Antibody variants against ribosomal protein uS8

The target is small ribosomal subunit protein uS8 from Nitrosopumilus maritimus: MPATNILANLFVTLYNNETRRKGECTILPTSKLGIEVLKTLQKDGYIGEFEHIDDKRGGKFKIKLLAKITKCGAISPRFKVKTDEFNNWEQQYLPAYDRGMLLVTTNQGVMSHHEATQKGIGGFLIGYVY

The starting antibody Fv, with VH and VL each numbered sequentially, is: VH: QVQLQESGPGLVKPSETLSLTCTVSGFSLRLLMIHWVRQAPGKGLEWLGVIASSGSKAYNTPFTSRLTISVDTSKNQFSLKLSSVTAADTAVYYCARNGPLALDHWGQGTLVTVSS VL: EIVLTQSPDFQSVTPKEKVTITCRASQSVINDLHWYQQKPDQSPKLLIKHASTLVSGIPSRFSGSGSGTDFTLTINSLEAEDAATYYCQQTFHPSLTFGQGTKLEIK

Here is the predicted structure of the unmutated complex.
């Protein structure tokens, strides 16, 4: 399954369960990229605890929801971005400056654009949440 | 005022390569995204692909083997090449700017006919 | 691939009537569903973005609604100039897709 399809499925599932006020959701299949995205979402308080369950068929995520996600989605194509370009991309995907985050894949893993800016590194945009 | 202008040969022979140019004015090219969309006569709209001024791009899956989209920022030009054309590639070809998640500015389109 | 299915394919309508066009997505697109109008021999024109946001300069008789998989474009009092083909488009999933179109004719 292409990685962009995996991320779109992940974000649709998170959004649908958030808008239905569910306390948790399950996402399958898992991927290394999916794990990194969920860690980043958890670090910034958009989701709670999650666990990776090995079911012998690609695994699944069980994720605690916090009612913190208004909208999320994958970004395609994955735009290459330098640290001084994040503000312009915020204007395209986020509802206001200082609201939400862009998800960036970097040579140090997936992180928020805030963390990438602090570390002075760029990467590729893969998603957004707010 | 944003303007997009498609240009190309109008007539292309089967098996040859269709080449089109979209010239953009009235907008900063930094972080600009241009989509290519075509419409066969009497048919609906078909998305071909997208390219940002940075060169980042994606293609609609059926076209990945034949389609090349590129940008020349020094000329404010986006280009499309479609190889090994057949009569099924006869269409009006549009370039369109990506606004906030929607195609808010379209060129007038250029008809390309594939005929012997 | 996300398939967008519009209904009806064709509708002949009397001026001043209310027109409703639907678009159904094969998977949720949240609210990343947009509507375009295309008159004969013209480029498509964006009417509504993000399911329900009317684009500046578009007459208020046009409105959009829906989220997830089911979306509706409404023309509250059809005018002769509204004769056109209408397309929905999704931008949430990779490989952007358009609906097949709905042609509106007067009378």
């Amino acid at each position: 399954m292409p990685a962009t399809n995996i991320l779109a499925n992940l974000f649709v599932t998170l959004y649908n369960n958030e808008t239905r006020r569910k306390g948790e959701c399950t996402i399958l299949p898992t991927s290394k990229l999916g794990i990194e995205v969920l860690k980043t979402l958890q670090k910034d308080g958009y989701i709670g605890e999650f666990e990776h369950i090995d079911d012998k068929r690609g695994g699944k995520f069980k994720i605690k929801l916090l009612a913190k996600i208004t909208k999320c989605g994958a970004i395609s194509p994955r735009f290459k971005v330098k640290t001084d370009e994040f503000n312009n991309w915020e204007q395209q995907y986020l509802p206001a400056y200082d609201r939400g985050m862009l998800l960036v894949t970097t040579n140090q893993g997936v992180m928020s654009h805030h963390e990438a800016t602090q570390k002075g590194i760029g990467g590729f945009l893969i998603g957004y949440v707010y | 005022q944003v303007q997009l202008q498609e240009s190309g040969p109008g007539l292309v022979k089967p098996s040859e390569t269709l080449s089109l140019t979209c010239t953009v004015s009235g907008f900063s090219l930094r972080l600009l995204m241009i989509h290519w969309v075509r419409q066969a006569p009497g048919k609906g709209l078909e998305w071909l692909g997208v390219i940002a001024s940075s060169g980042s791009k994606a293609y609609n899956t059926p076209f990945t083997s034949r389609l090349t989209i590129s940008v020349d920022t020094s000329k404010n030009q986006f280009s499309l090449k479609l190889s090994s054309v057949t009569a099924a590639d006869t269409a009006v070809y549009y370039c369109a700017r990506n606004g906030p998640l929607a195609l808010d500015h379209w060129g007038q389109g250029t008809l390309v006919t594939v005929s012997s | 691939e996300i398939v967008l299915t519009q209904s009806p394919d064709f509708q002949s309508v009397t001026p001043k009537e209310k027109v409703t066009i639907t678009c159904r997505a094969s998977q949720s697109v949240i609210n990343d569903l947009h509507w375009y109008q295309q008159k004969p021999d013209q480029s498509p024109k964006l009417l509504i973005k993000h399911a329900s946001t009317l684009v500046s300069g578009i007459p208020s008789r046009f409105s959009g609604s829906g989220s997830g998989t089911d979306f509706t474009l409404t023309i509250n009092s059809l005018e002769a100039e509204d004769a056109a083909t209408y397309y929905c488009q999704q931008t949430f999933h990779p490989s952007l897709t358009f609906g097949q179109g709905t042609k509106l004719e007067i009378k």

Every structure and outcome here is a computed prediction, and none has been checked by experiment.

Round 1. We begin with VH A58H, in CDR-H2, which scores far below the starting design. The alanine only grazes target Pro77, and with histidine there the antibody cannot be placed reliably. Perhaps there is no room for a ring at this spot.

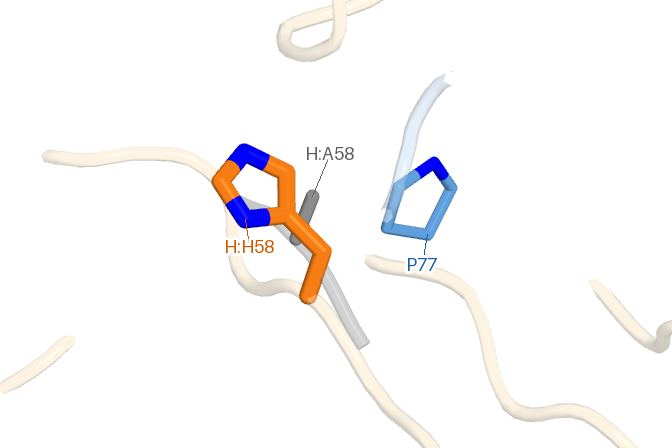
VH A58H beside target Pro77, with the old side chain in gray, the new one in orange and the target in blue. In every panel, a dashed line is a polar contact in that particular model; the description keeps to bonds found in a majority of the models.

Round 2. VH A52E + VL N31D + VL D32N also scores far below the start. Originally, VH Ala52 in CDR-H2 rests against target Phe79, while in CDR-L1, VL Asn31 hydrogen-bonds to target Lys71 and VL Asp32 forms a salt bridge with it. The variant has no dependable pose. A charge beside an aromatic ring could hurt, as could moving the lysine's acidic partner, but we cannot separate these effects.

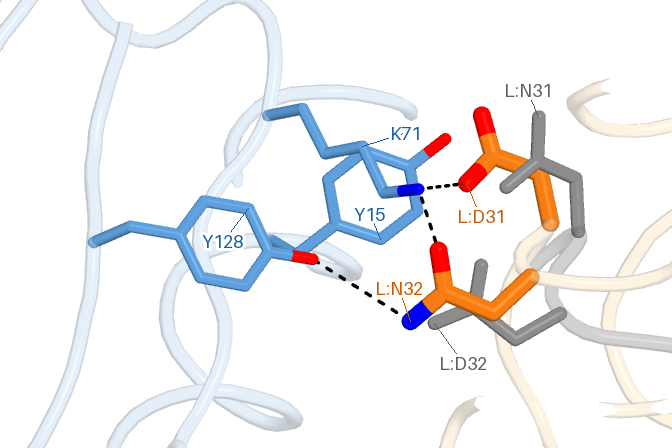
VL N31D + VL D32N with target Tyr15, Lys71 and Tyr128.

Round 3. With VL N31E alone, the design scores below the start. We give up the asparagine that bonds to target Lys71, and the new arrangement is uncertain. An acid near a lysine sounds attractive, but glutamate may be too long to reproduce that geometry.

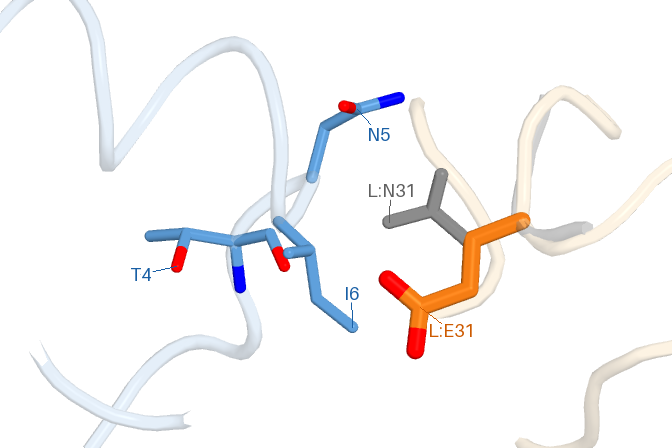
VL N31E, with the old binder laid onto the new pose, near target Thr4, Asn5 and Ile6.

Round 4. Next comes VL I30Q in CDR-L1, and it scores below the start. Isoleucine lies against target Tyr15, whereas the glutamine variant yields no trustworthy contacts. A flexible polar side chain is plausibly a poorer partner for that ring.

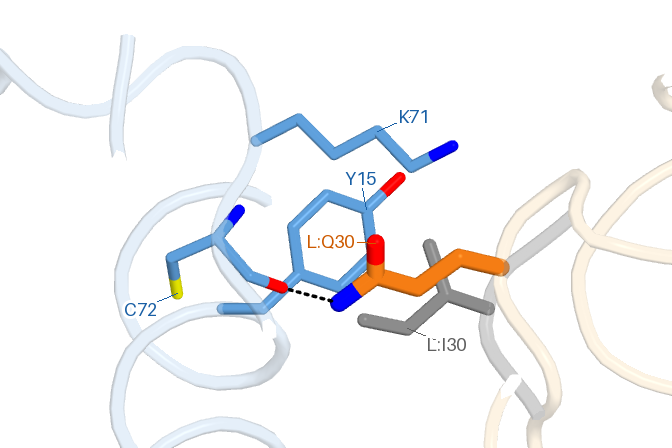
VL I30Q with target Tyr15, Lys71 and Cys72.

Round 5. In CDR-H1, VH R30Y scores below the start. The arginine makes a salt bridge with target Glu85, which a neutral tyrosine cannot do. That loss may be the cost, although the new pose is too doubtful to tell us.

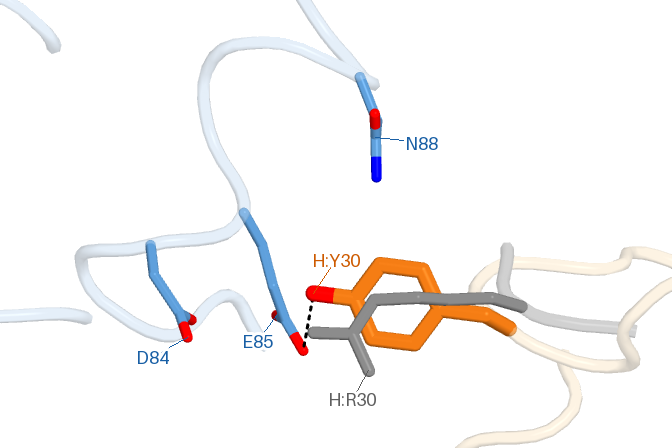
VH R30Y with target Asp84, Glu85 and Asn88.

Round 6. VL I30M gives a design that scores below the start. Methionine keeps the side chain facing target Tyr15 hydrophobic, yet no convincing complex emerges. So hydrophobic character alone seems insufficient, and isoleucine's branched shape may matter.

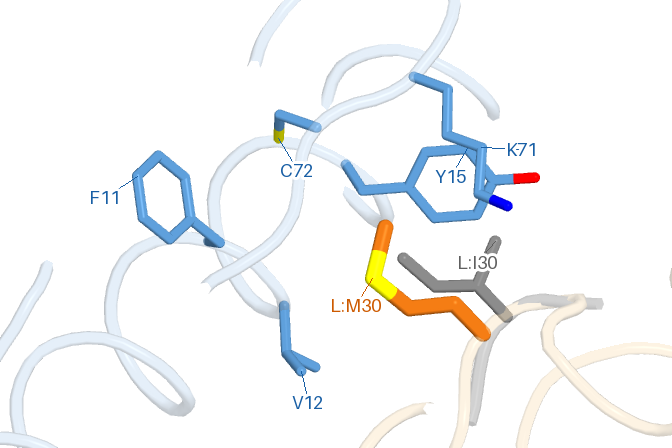
VL I30M with target Val12, Tyr15 and Lys71.

Round 7. Moving to CDR-L3, VL F92I scores below the start. The phenylalanine covers target Val12 and Gly73, and where isoleucine would sit is unresolved. Glycine leaves its backbone accessible, and a flat ring may fill that space better than a shorter, branched group.

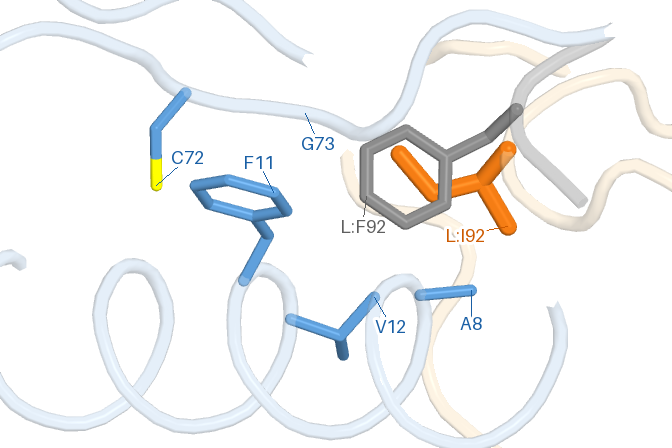
VL F92I with target Ala8, Val12 and Gly73.

Round 8. Together, VH L31H + VH K57F + VL N31W score below the start. Beforehand, VH Leu31 in CDR-H1 leans on target Asn88 and Trp89, VH Lys57 in CDR-H2 skims target Pro77, and VL Asn31 bonds to target Lys71. Afterwards the placement is unreliable. Disturbed packing or the lost hydrogen bond could be responsible, but no single substitution can take the blame.

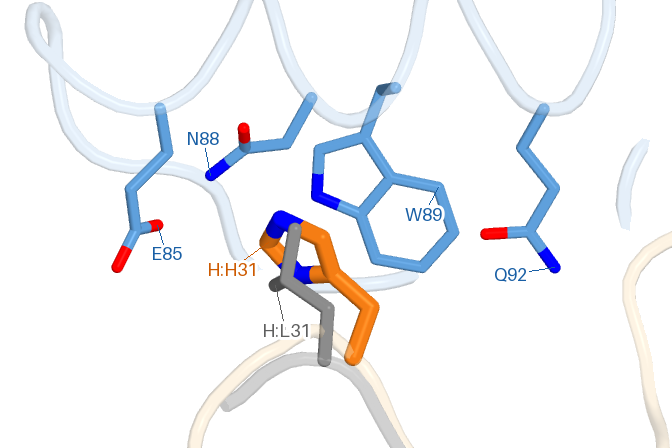
VH L31H with target Glu85, Asn88, Trp89 and Gln92.

Round 9. VL I30F scores below the start. An aromatic ring might in principle stack on target Tyr15, but we get no settled pose. With glutamine, methionine and phenylalanine all falling short, the likeliest reading is that this site prefers isoleucine's compact shape.

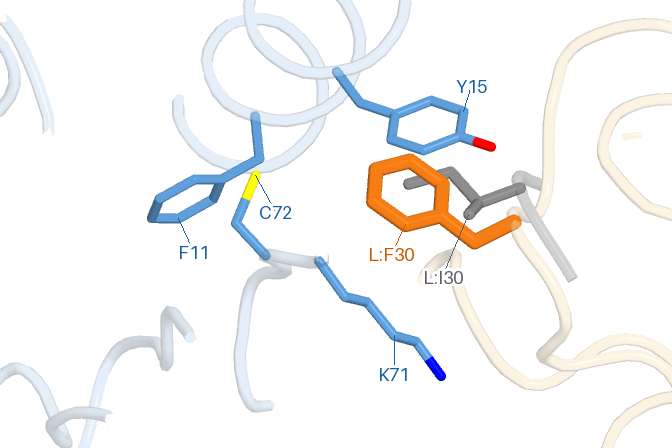
VL I30F with target Phe11, Tyr15 and Lys71.

Round 10. VH P100Q, in CDR-H3, scores far above the start and becomes the running best. Proline has no stable contact, and glutamine only brushes target Gln91 and Gln92. Elsewhere, VH Met33 gains packing against target Gln92, and VL Ile30 against target Val12. The glutamine's own contacts hardly explain so large a gain. Removing proline's backbone constraint may let the antibody settle more closely.

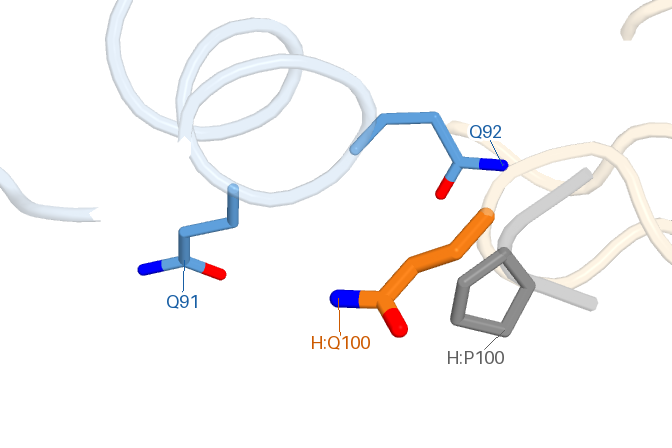
VH P100Q with target Gln91 and Gln92.

Round 11. On that background, VL H93S in CDR-L3 scores below the running best. Histidine just reaches target Ala8, while serine makes no lasting contact, and neighbouring VL Phe92 comes off target Gly73. VH Arg30 picks up interactions with target Asp84, including a salt bridge, but these apparently do not compensate. Serine may simply be too small.

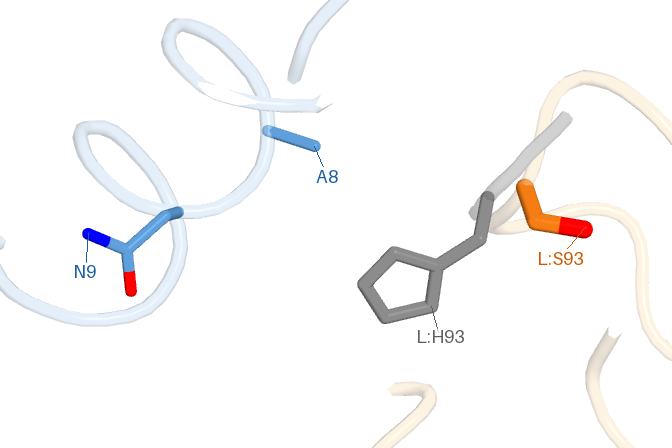
VL H93S with target Ala8 and Asn9.

Round 12. The combination VH L31I + VH M33L + VL P94G scores above the running best, and all three substitutions carry forward. In CDR-H1, VH Ile31 keeps the packing against target Asn88 and Trp89, and its backbone adds a hydrogen bond to target Gln92. VH Leu33 meets target Phe79, Trp89 and Gln92, just as methionine does, and VH Arg30 gains packing against target Asn88. In CDR-L3, VL Pro94, by now resting on target Ser76, gives way to a glycine that scarcely reaches it, and VL Phe92 loses target Gly73. A better CDR-H1 fit or a more flexible CDR-L3 could each contribute.

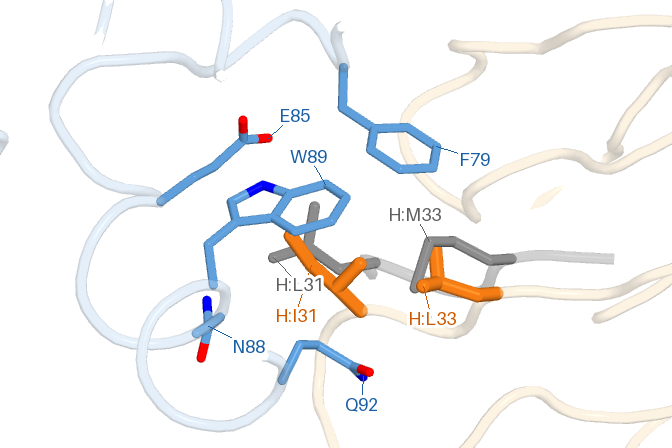
VH L31I + VH M33L with target Phe79, Asn88, Trp89 and Gln92.

Round 13. In CDR-H2, VH S54Y scores below the running best. Serine sits at the fringe of target Lys80, Glu85 and Trp89, whereas tyrosine presses against Glu85 and hydrogen-bonds to target Asn88. Meanwhile, target Gln92 trades its bond to the VH Ile31 backbone for one to the VH Asn98 backbone. The ring makes closer contact, but possibly at the price of shifting its neighbours.

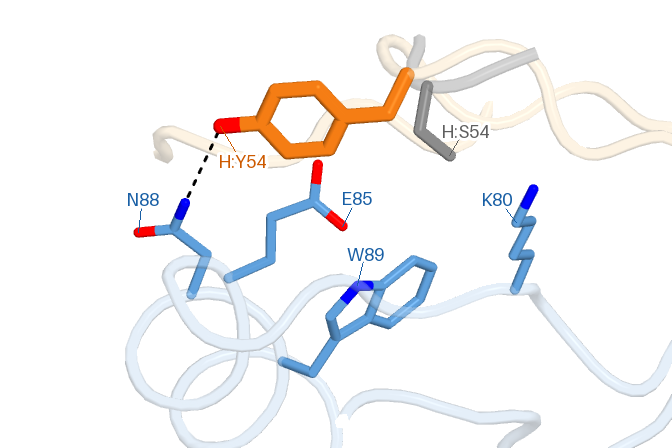
VH S54Y with target Lys80, Glu85, Asn88 and Trp89.

Round 14. VH I31L restores the leucine and scores about level with the running best, which keeps isoleucine. Both side chains lie against target Asn88 and Trp89. The backbone bond to target Gln92 disappears, while VH Gln100 gains one to the backbone of target Gln91, and some packing shifts elsewhere. This suggests that the gain in round 12 owes more to VH M33L, VL P94G or both.

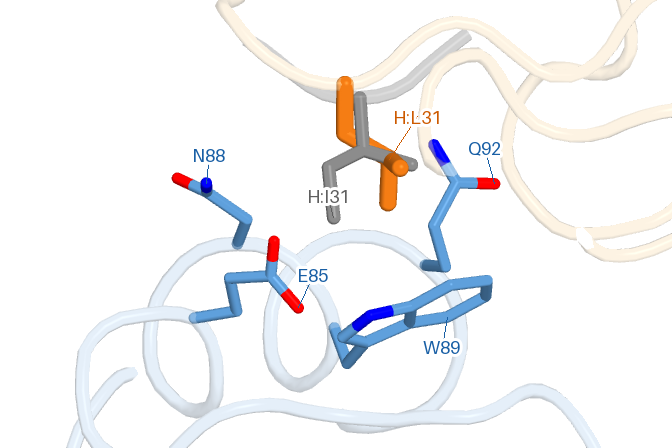
VH I31L with target Asn88, Trp89 and Gln92.

Round 15. VH R30Y, tried on the current background, scores about the same as the running best and is not kept. Here the arginine rests on target Asn88, without its earlier salt bridge. Tyrosine instead lies against target Gln91 and bonds through its backbone to target Gln92, while VH Leu32 takes over from VH Ile31 at target Asn88 and Trp89. Compare round 5: the same substitution may cost less now because there is no salt bridge to lose.

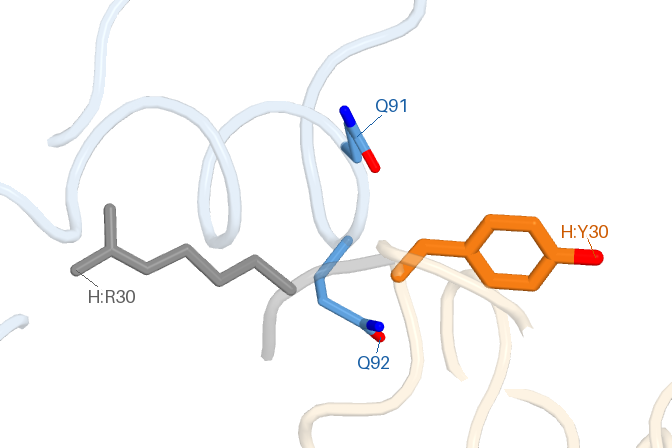
VH R30Y, with the old binder laid onto the new pose, beside target Gln91 and Gln92.

Round 16. With VH S54Q, the design scores below the running best. In place of serine's glancing contacts, glutamine hydrogen-bonds to the backbone of target Lys80. Other contacts appear too, but VH Ile31 loses its bond to target Gln92, VH Leu33 its packing there, and VL Ile30 its packing against target Val12. As with tyrosine, a larger side chain here seems to disturb the wider fit.

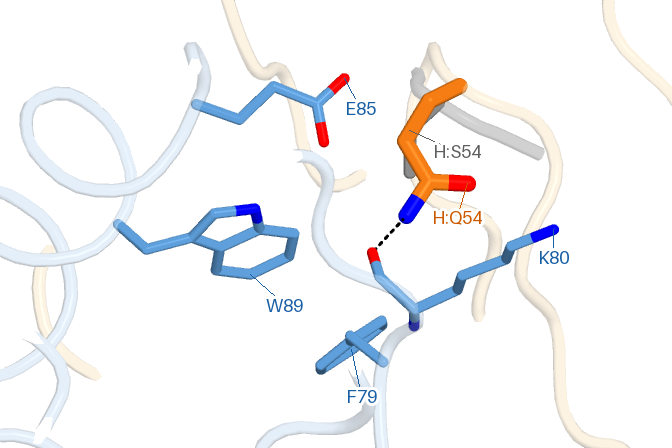
VH S54Q with target Phe79, Lys80, Glu85 and Trp89.

Round 17. VL H93W scores above the running best and takes its place. Where histidine only brushes target Ala8, tryptophan packs against both Ala8 and Asn9. Its broad ring probably covers this helical surface more fully. Across the interface, VH Asn98 replaces the VH Ile31 backbone as a hydrogen-bond partner for target Gln92, and some packing is gained and some lost.

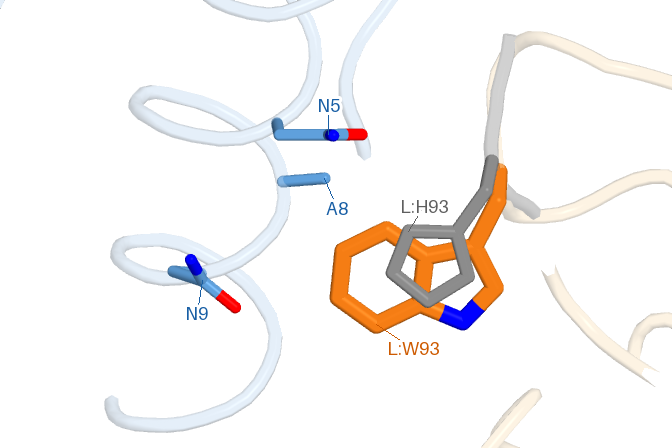
VL H93W with target Asn5, Ala8 and Asn9.

Round 18. In CDR-H3, VH G99L scores roughly even with the running best, so glycine stays. Glycine grazes target Gln92, and the much larger leucine still only skims Gln91 and Gln92. VH Asn98 loses its bond to target Gln92 as VH Ile31 regains one, with some added packing elsewhere. These changes appear to cancel out.

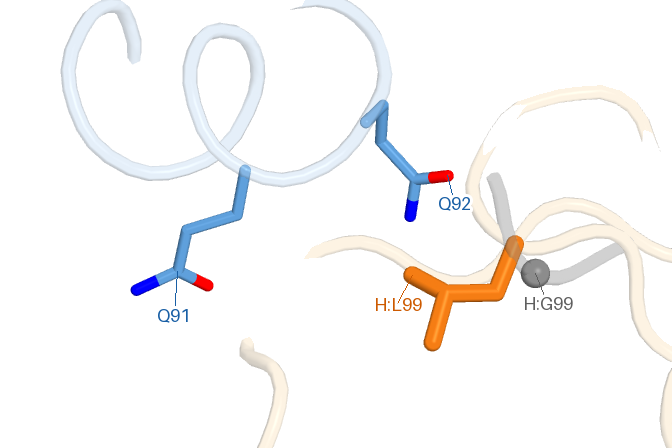
VH G99L with target Gln91 and Gln92.

The best design overall comes from round 17 and scores far above the start. It carries VH L31I+M33L+P100Q and VL H93W+P94G: VH: QVQLQESGPGLVKPSETLSLTCTVSGFSLRILLIHWVRQAPGKGLEWLGVIASSGSKAYNTPFTSRLTISVDTSKNQFSLKLSSVTAADTAVYYCARNGQLALDHWGQGTLVTVSS VL: EIVLTQSPDFQSVTPKEKVTITCRASQSVINDLHWYQQKPDQSPKLLIKHASTLVSGIPSRFSGSGSGTDFTLTINSLEAEDAATYYCQQTFWGSLTFGQGTKLEIK

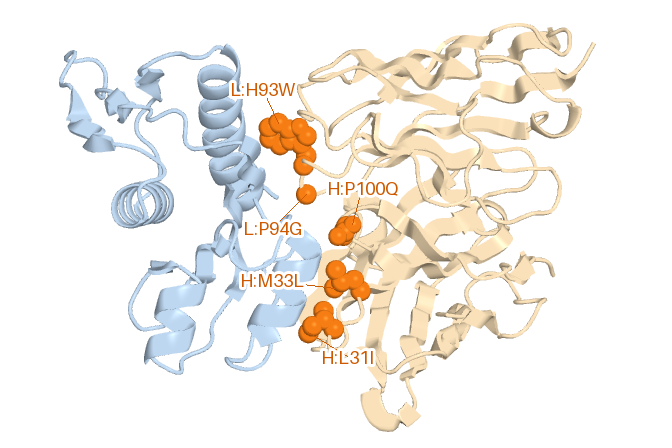
The whole final complex, with the target in pale blue, the binder in pale orange and side chains that differ from the start as orange spheres.

So what does this target want? On the VH side, the predictions favor aliphatic side chains against its rings: leucine at 33 on target Phe79 and Trp89, and isoleucine or leucine at 31 on target Asn88 and Trp89. VH Val50 and Ala58 meet target Pro77, VH Ala52 meets Phe79, and VH Leu101 meets target Tyr93. Polar side chains complete this face, with VH Ser56 bonding to the backbone of target Lys80 and VH Asn98 to target Gln92. Glutamine is strongly favored over proline at VH 100, where it ends up bonding to the backbone of target Gln91.

On the VL side, the predictions favor Asn31 and Asp32 as polar partners for target Lys71, and the branched VL Ile30 against target Tyr15. They also favor large aromatics at VL 92 and 93, covering the target helix at Ala8, Asn9 and Val12.

The changes to avoid, by these predictions, are added bulk at VH 54 or 58, smaller side chains at VL 92 or 93, and longer or bulkier ones at VL 30 or 31. A new hydrogen bond alone does not ensure better predicted binding, so judge each substitution by what happens across the whole interface.